A glutamine in a loop of the target stands out at this site, ringed by hydrogen-bonding side chains from the binder. Beside it lies a hydrophobic patch of isoleucines and a phenylalanine. The target is GDP-mannose mannosyl hydrolase from Nitrososphaerota, possibly a single domain of it, and the binder is a 73-residue minibinder. Every structure and effect on binding described here is a computer model's prediction, with nothing measured.

Target sequence: MIKFVSEKDFEISKRSFPMSCVDLIVLNPQSEFLLVKRAISPYKNKWCLPGGIIHFGEKLEAAVKRISNNELGINTKIIEEIGFFEKVYPGRHDITHCFLVSTKNTNIKLDFQASDAKFFSQIPSQIGSFYIPMLQKAIFLDK

Starting binder: GKEEELARLKAERLRLMKVQVILVGAIHELAEYMEENGDTSEENKSKLASLKKAYAKVSAEFDEVTAQIKALQ

In silico complex, binder last:
């Protein structure tokens, strides 16, 4: 059973435990990767991988599908898991599982958390720094 | 042949992307260091500018190779 927590409980959990997340490297048919420009912190106005919190009771594949559907308005197929990555911020500790996924539908529908979405053939200079090692690993493993 | 040239160009584009990701990492690492420490030194400003220039050059080379690939397809 997947549980959504209240905003109050989320804030307490964020300070108390590492947050388990997924991040997606979404490839279109031209092998370009999707970035979203965040409208909120962290990385406001920077290009980021789409991603989100894994909810209690939610398997990794289900989280990938939910984020694809709910945050991007698309269906995705998992190609492979790139690996896991972590960062400790003031007041937060994220552990994220990065998945390489493909999509045939490139009509992205964003929520309030992002102001723009674009498929890139190159890594933009305004990328959020946490996503650089994920993209590095994906690019270097593709060799 | 055309197939062999296409393969060479795709390999060159991948090499350029690998260089680009290293430069992006270096740019962000230096820029974040400078912001966190209030660093306004001319040495680090010049280093950052040099990295950004190298990034722009690699990005332009990537675009040129992409155009050559498109021309062969």
């Amino acid at each position: 059973m997947i549980k959504f927590v209240s905003e109050k409980d989320f804030e307490i959990s964020k300070r108390s435990f590492p947050m388990s997340c997924v991040d997606l490297i979404v490839l279109n048919p031209q092998s370009e990767f999707l970035l979203v420009k965040r409208a909120i912190s962290p990385y406001k106005n920077k290009w980021c991988l789409p991603g989100g919190i894994i909810h209690f009771g939610e398997k990794l594949e289900a989280a990938v599908k939910r984020i694809s559907n709910n945050e991007l308005g698309i269906n995705t197929k998992i190609i492979e898991e790139i690996g896991f990555f972590e960062k400790v911020y003031p007041g937060r500790h994220d552990i994220t599982h990065c998945f390489l996924v493909s999509t045939k539908n490139t009509n992205i529908k964003l929520d309030f958390q992002a102001s723009d979405a674009k498929f890139f053939s190159q890594i933009p200079s305004q990328i959020g720094s946490f996503y650089i090692p994920m993209l590095q690993k994906a690019i270097f493993l593709d060799k | 042949g055309k197939e062999e040239e296409l393969a060479r160009l795709k390999a060159e584009r991948l090499r350029l992307m690998k260089v680009q990701v290293i430069l992006v990492g270096a740019i962000h690492e230096l820029a974040e260091y400078m912001e966190e420490n209030g660093d306004t030194s001319e040495e680090n400003k010049s280093k950052l500018a040099s990295l950004k220039k190298a990034y722009a050059k690699v990005s332009a080379e990537f675009d040129e190779v992409t155009a050559q690939i498109k021309a062969l397809q």

That glutamine is Gln122, in a loop that also holds the target's Ser121, Ile123, Ser125 and Ile127. The target's Ser129, Ile132, Gln136, Ile139 and Phe140 are helical. The binder's first helix lies across both regions, while its second meets the loop. Each design below makes one substitution in the parent, meaning the best binder so far.

Is Val24Leu, in the binder's first helix, predicted to weaken binding?

Result: No, it is predicted to strengthen it greatly, and this design becomes the parent. Valine touches the target's Ile123 and Ile132, and the longer leucine reaches Ile127 as well, probably filling this hydrophobic patch more completely. Elsewhere, the binder's Ile22 gains contact with the target's Phe140, while its Ser59 loses a hydrogen bond to Gln122.

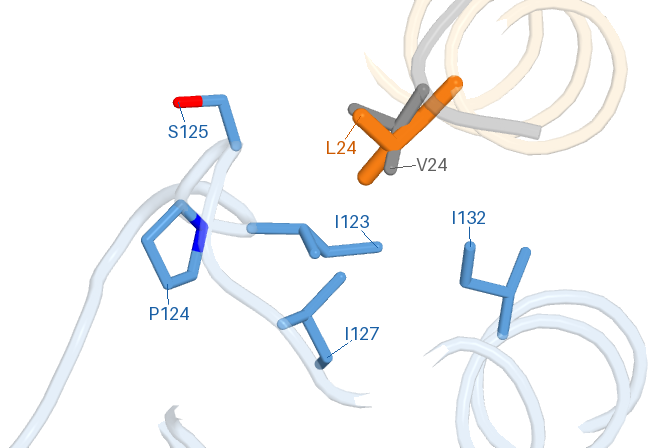
Val24Leu, with the old side chain in gray, the new one in orange and target residues, including Ile123, Ile127 and Ile132, in blue. The close-ups each come from a single predicted structure, whose polar contacts are dashed; the text follows the consensus of the predictions, so the two can differ.

What does Asp63Ser, in the second helix, do to binding?

Result: It weakens predicted binding, so Asp63 stays. Both side chains hydrogen-bond to the target's Gln122, which leaves the loss unexplained by the contacts. A charged carboxylate may simply be a better partner for the glutamine amide than a hydroxyl is.

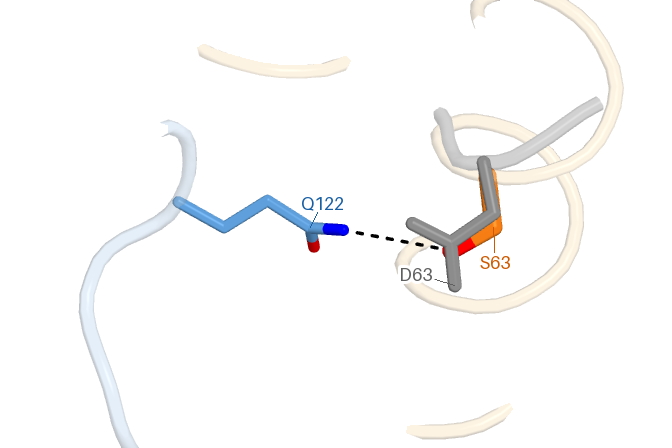
Asp63Ser beside the target's Gln122.

How does Phe62Tyr, in the second helix, affect affinity?

Result: Computed affinity falls sharply. Phenylalanine rests against the target's Ser121 and Gln122. Tyrosine stays against Gln122 and hydrogen-bonds to the Ser121 backbone, but the binder's Val21, His28 and Tyr55 each lose an interaction. Making room for the longer side chain may shift the rest of the interface.

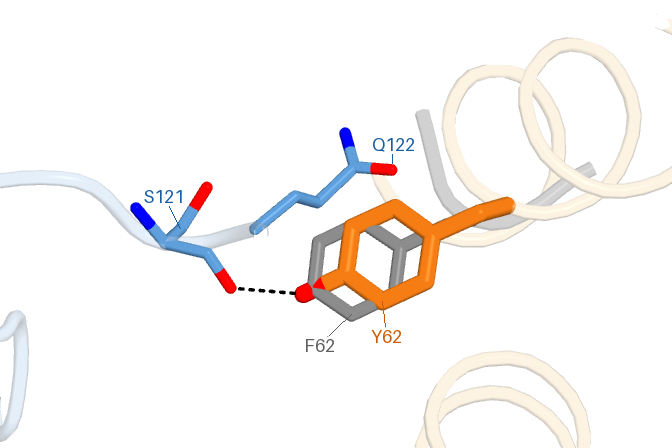
Phe62Tyr with the target's Ser121 and Gln122.

What's the likely effect of Glu32Asp, in the first helix?

Result: Likely a large loss in predicted binding. Glutamate hydrogen-bonds to the target's Ser129, whereas aspartate only grazes it. The charge is the same, so the problem appears to be reach, aspartate being one carbon shorter.

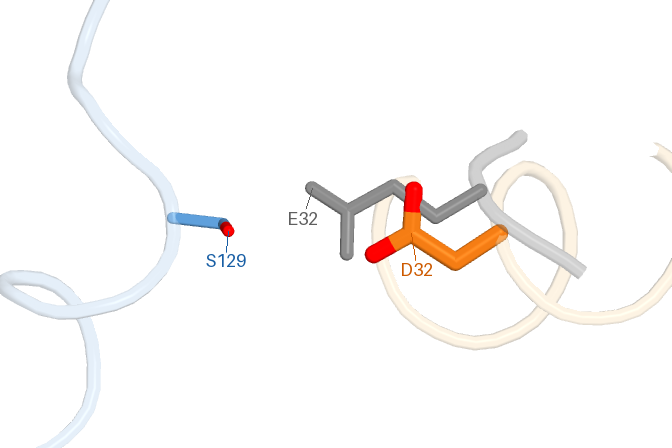
Glu32Asp near the target's Ser129.

Does Ile22Phe, in the first helix, weaken binding in the model?

Result: Yes, by a wide margin. Isoleucine sits against the target's Phe140, but phenylalanine finds no stable contact with the target, and the binder's Val21 loses touch with Ile139. Aromatic rings can pair well, yet this one seems the wrong size or shape for the spot.

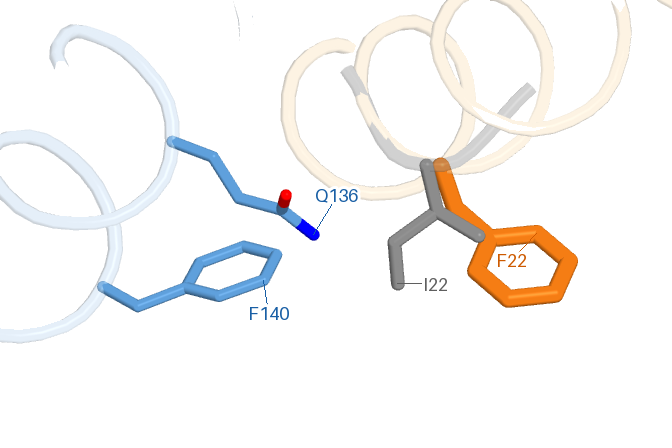
Ile22Phe with the target's Gln136 and Phe140.

What does Val21Ala, in the first helix, do to binding?

Result: It greatly weakens modelled binding. Valine nestles among the target's Ile123, Gln136 and Ile139, while alanine offers only a backbone hydrogen bond to Gln136. The binder's Gln20 gains contact with Gln122, but removing valine's methyl groups probably leaves a gap in the middle of the interface.

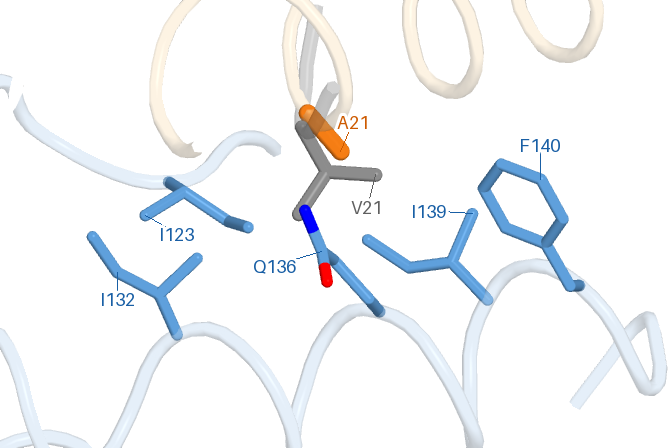
Val21Ala among target residues including Ile123, Gln136 and Ile139.

How does affinity respond to Leu24Ile?

Result: Predicted affinity drops steeply. Isoleucine keeps leucine's contact with the target's Ile132 and picks up Ser125, but gives up Ile123 and Ile127. The two side chains are isomers, which points to shape: branching next to the backbone seems to put the bulk in the wrong place.

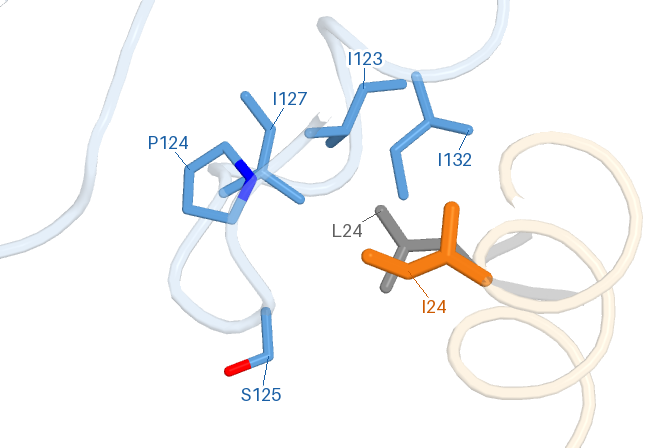
Leu24Ile with the target's Ile123, Ser125, Ile127 and Ile132.

What's the likely effect of Leu24Met?

Result: Binding is predicted to be much weaker. Methionine holds on to the target's Ile123 and Ile132 but misses Ile127. The binder's Gln20 gains contact with Gln122, while its His28 and Tyr55 lose interactions with the loop around Ser125. A flexible, unbranched chain may brace this region less well than leucine's forked tip.

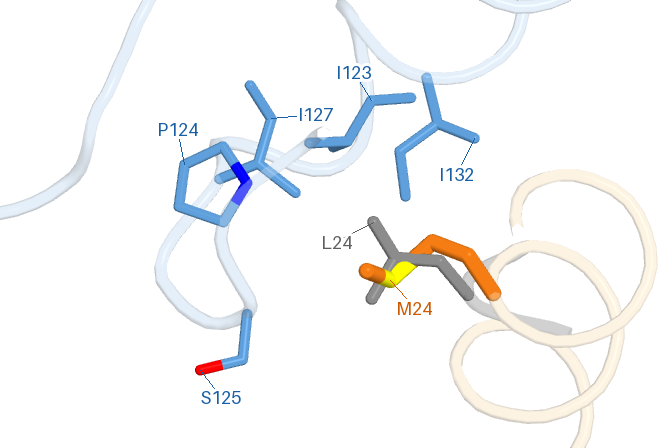
Leu24Met facing the target's Ile123, Ile127 and Ile132.

Is Gln20Ile, in the first helix, expected to weaken binding?

Result: Yes, a large loss is expected. Glutamine hydrogen-bonds to the target's Gln122, whereas isoleucine has no polar group and merely brushes Gln122 and Ile123. The binder's Ser59 regains its bond to Gln122, but Val21 and Ile22 lose hydrophobic contacts. The amide may help seat the whole helix.

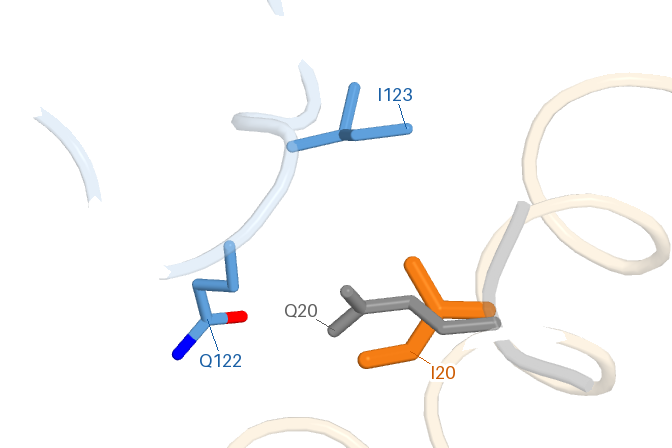
Gln20Ile beside the target's Gln122 and Ile123.

What does Leu14Ile, in the first helix, do to binding?

Result: It weakens computed binding considerably. Leucine only skims the target's Ile139 and Asp142, and isoleucine only skims Lys143, so the local contacts explain little. Farther along, the binder's Lys18 gains contact with Ile139, while His28 loses its hold on Ser125 and Ile127, which suggests a small shift of the helix.

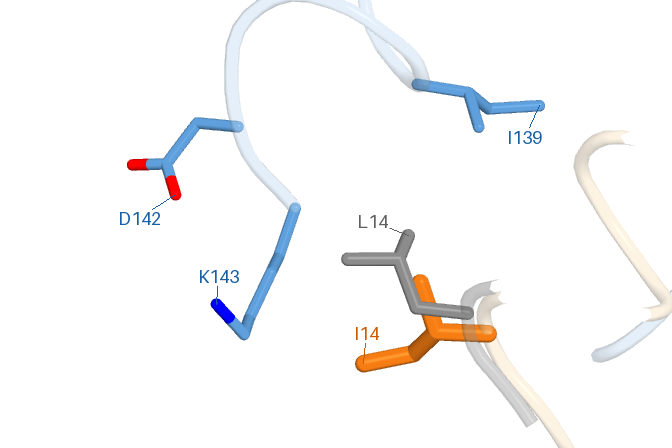
Leu14Ile near the target's Ile139, Asp142 and Lys143.

How does Lys18Glu, in the first helix, affect affinity?

Result: Modelled affinity decreases sharply. Both side chains lie against the target's Phe140, but with glutamate the binder's Val21 loses Ile123 and Ile139, and its Ile22 loses Phe140. Lysine's long stem and positive charge may suit the aromatic ring better, helping the nearby residues stay in place.

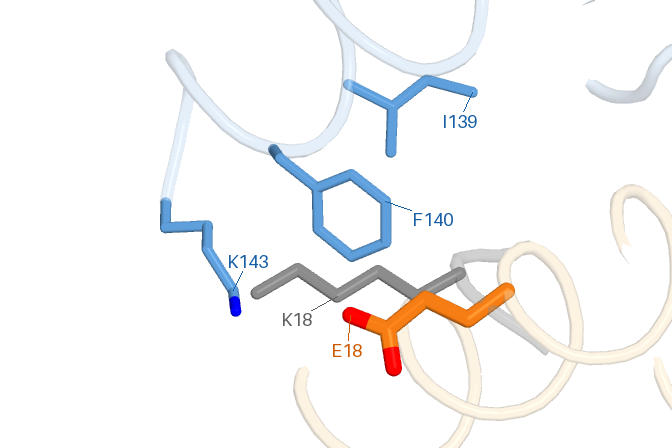
Lys18Glu with the target's Ile139, Phe140 and Lys143.

What's the likely effect of Ile22Ser?

Result: A major loss in binding is expected. Where isoleucine leans on the target's Phe140, serine makes only glancing contact with it and with Gln136. The binder's Lys18 picks up Ile139, and His28 loses its bond to the Ser125 backbone. Serine is probably too small and polar to cover the ring.

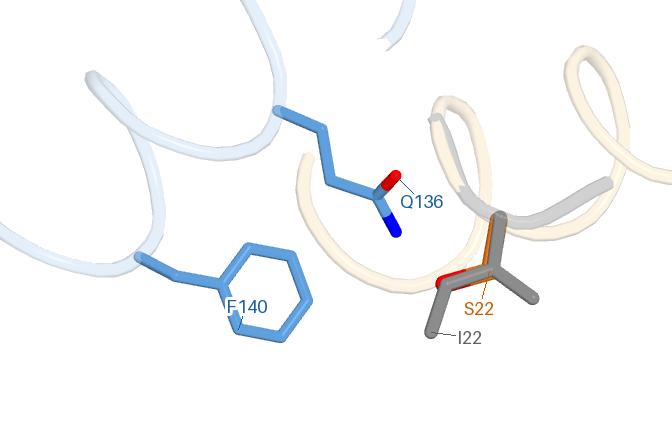
Ile22Ser beside the target's Gln136 and Phe140.

Is Leu24Tyr predicted to weaken binding?

Result: Yes, the predicted loss is severe. The model cannot place this binder on the target reliably, so no new contacts can be trusted. The space that leucine occupies among the target's Ile123, Ile127 and Ile132 is plausibly too tight for a ring.

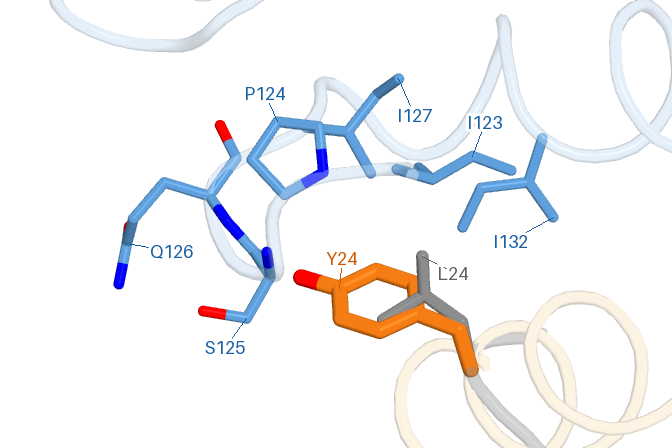
Leu24Tyr laid onto the parent's pose, with target residues including Ile123, Ile127 and Ile132.

What does Lys18Pro do to binding?

Result: It markedly weakens predicted binding. Proline still touches the target's Phe140, but the binder's Val21, Ile22 and Leu24 lose Ile139, Phe140 and Ile127, respectively. As with glutamate, touching the ring is apparently not enough. Proline also lacks the backbone hydrogen needed in mid-helix and may bend the binding surface.

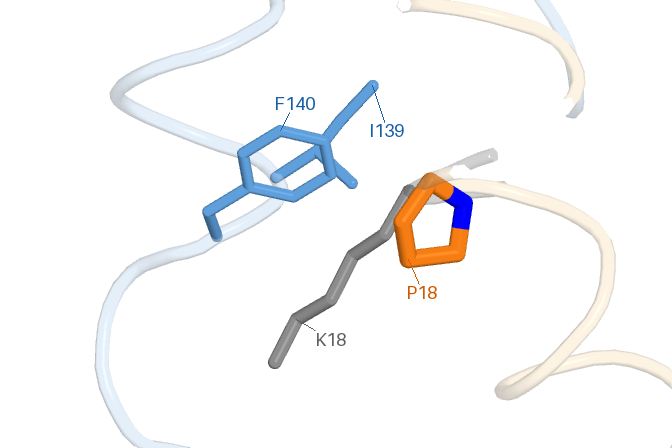
Lys18Pro with the target's Ile139 and Phe140.

How does affinity respond to Leu24Phe?

Result: Computed affinity decreases greatly. As with tyrosine, the binder's placement becomes too uncertain to show what replaces leucine's contacts with the target's isoleucines. Since phenylalanine has no hydroxyl, the bulky ring itself is the likely obstacle.

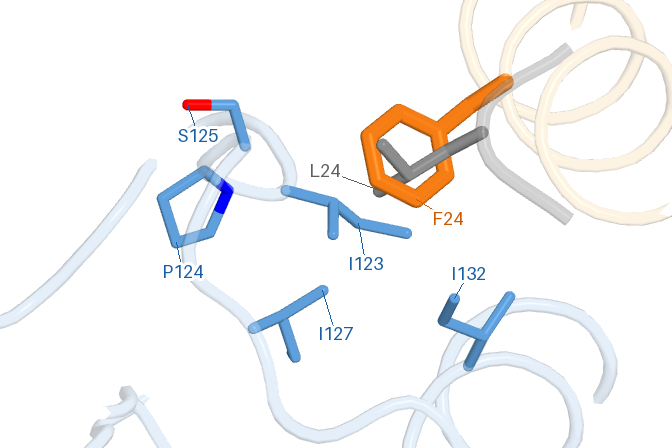
Leu24Phe with the target's Ile123, Ile127 and Ile132.

What's the likely effect of Gln20Tyr?

Result: Likely a steep loss in modelled binding. Tyrosine lies against the target's Gln122 and Ile123 and hydrogen-bonds to the Ile123 backbone. The binder's Ser59 regains its bond to Gln122, and Val21 loses Ile139. Like isoleucine, tyrosine gives up this position's hydrogen bond to Gln122, which the added contacts seem unable to replace.

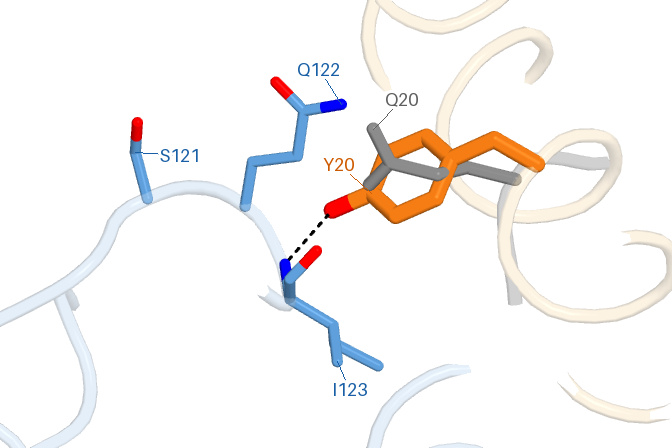
Gln20Tyr with the target's Ser121, Gln122 and Ile123.

Does Phe62His weaken binding in the model?

Result: No, computed binding looks about the same, and the parent is retained. Histidine preserves phenylalanine's contacts with the target's Ser121 and Gln122 and adds a hydrogen bond to the Ser121 backbone, while the binder's His28 loses its bond to Ser125. Tyrosine also bonds to Ser121, so histidine's smaller size may be why it is tolerated.

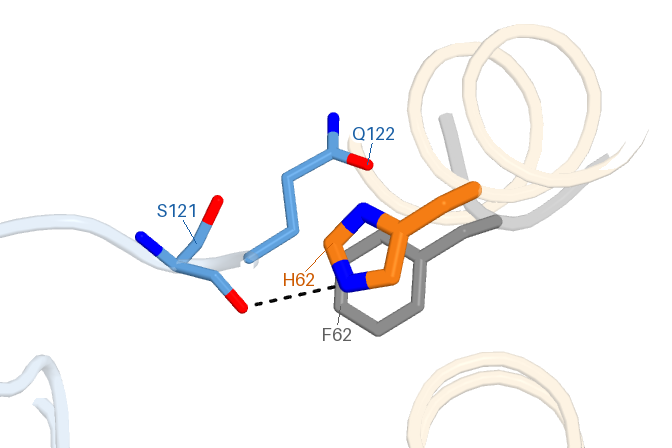
Phe62His beside the target's Ser121 and Gln122.

What does Phe62Leu do to binding?

Result: It strengthens predicted binding, and this design becomes the parent. Leucine gives up the target's Ser121 but keeps Gln122. The binder's Met17 now meets Gln122, Gln20 meets Ile123, and Ser59 gains a backbone hydrogen bond with Gln122, although Leu24 loses Ile127 and Ile132. A compact, nonaromatic side chain may let both helices settle closer around the glutamine.

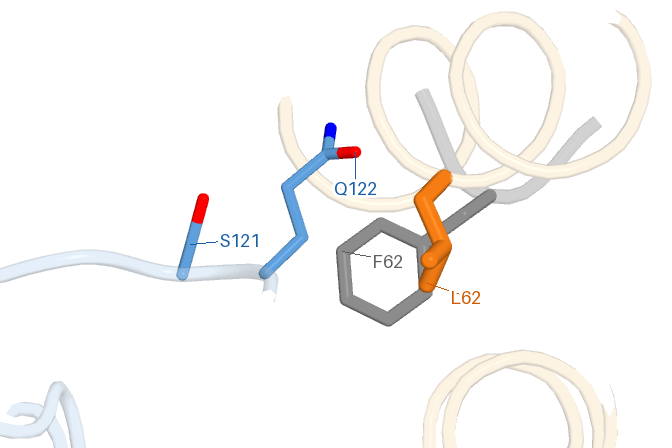
Phe62Leu with the target's Ser121 and Gln122.

How does Ile22Val affect affinity?

Result: There is no discernible effect on predicted affinity, and Ile22 stays. Valine touches the target's Phe140 just as isoleucine does. Set against phenylalanine and serine, this suggests that the position needs a modest, branched hydrophobic side chain and can spare one carbon.

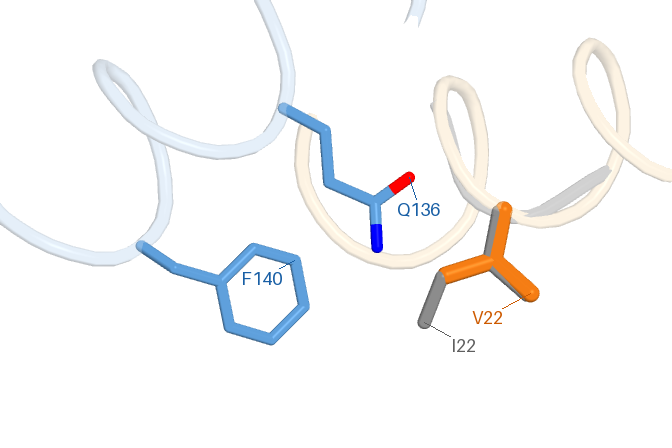
Ile22Val beside the target's Gln136 and Phe140.

The best design overall carries Val24Leu and Phe62Leu. It is predicted to bind far better than the starting binder, and its interface is modelled with confidence.

Final binder: GKEEELARLKAERLRLMKVQVILLGAIHELAEYMEENGDTSEENKSKLASLKKAYAKVSAELDEVTAQIKALQ

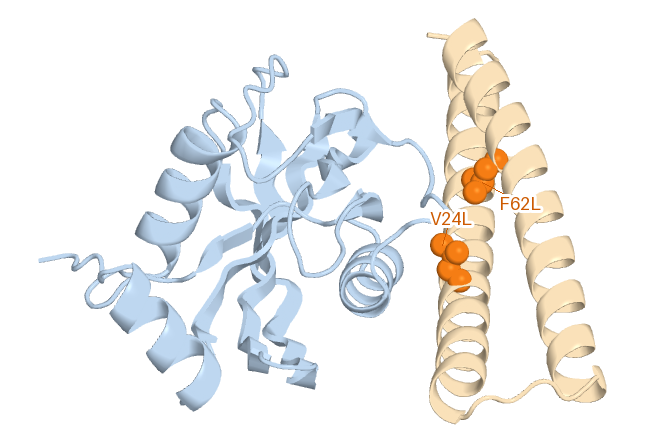
The final complex, with the target in pale blue, the binder in pale orange and the substituted side chains, Leu24 and Leu62, as orange spheres.

So what does this target want from a binder? Along its hydrophobic patch, the predictions favor closely fitted aliphatic side chains: valine at binder position 21 between the target's Ile123 and Ile139, isoleucine or valine at 22 against Phe140, and leucine at 24 against Ile123. They also favor keeping the binder's Lys18 beside Phe140 and Leu14 at the edge of the site.

Around the target's Gln122, they favor hydrogen bonds from the binder's Gln20 and Asp63, with a compact leucine at 62. The binder's Glu32 supplies the reach to Ser129. Its His28 and Tyr55 hydrogen-bond to the loop's backbone, Ser59 bonds to Gln122, and Met17 touches Gln122 and Ile139, though these positions are untested.

The predictions argue against aromatic rings at 22 and 24, tyrosine at 20 and 62, proline or glutamate at 18, and shrinking 21 to alanine or 22 to serine. Even mild swaps, such as isoleucine for leucine at 14 or 24, methionine at 24 or aspartate at 32, carry a large predicted cost. Shape and reach seem to matter as much as chemical class, and a new hydrogen bond does not by itself make a better design.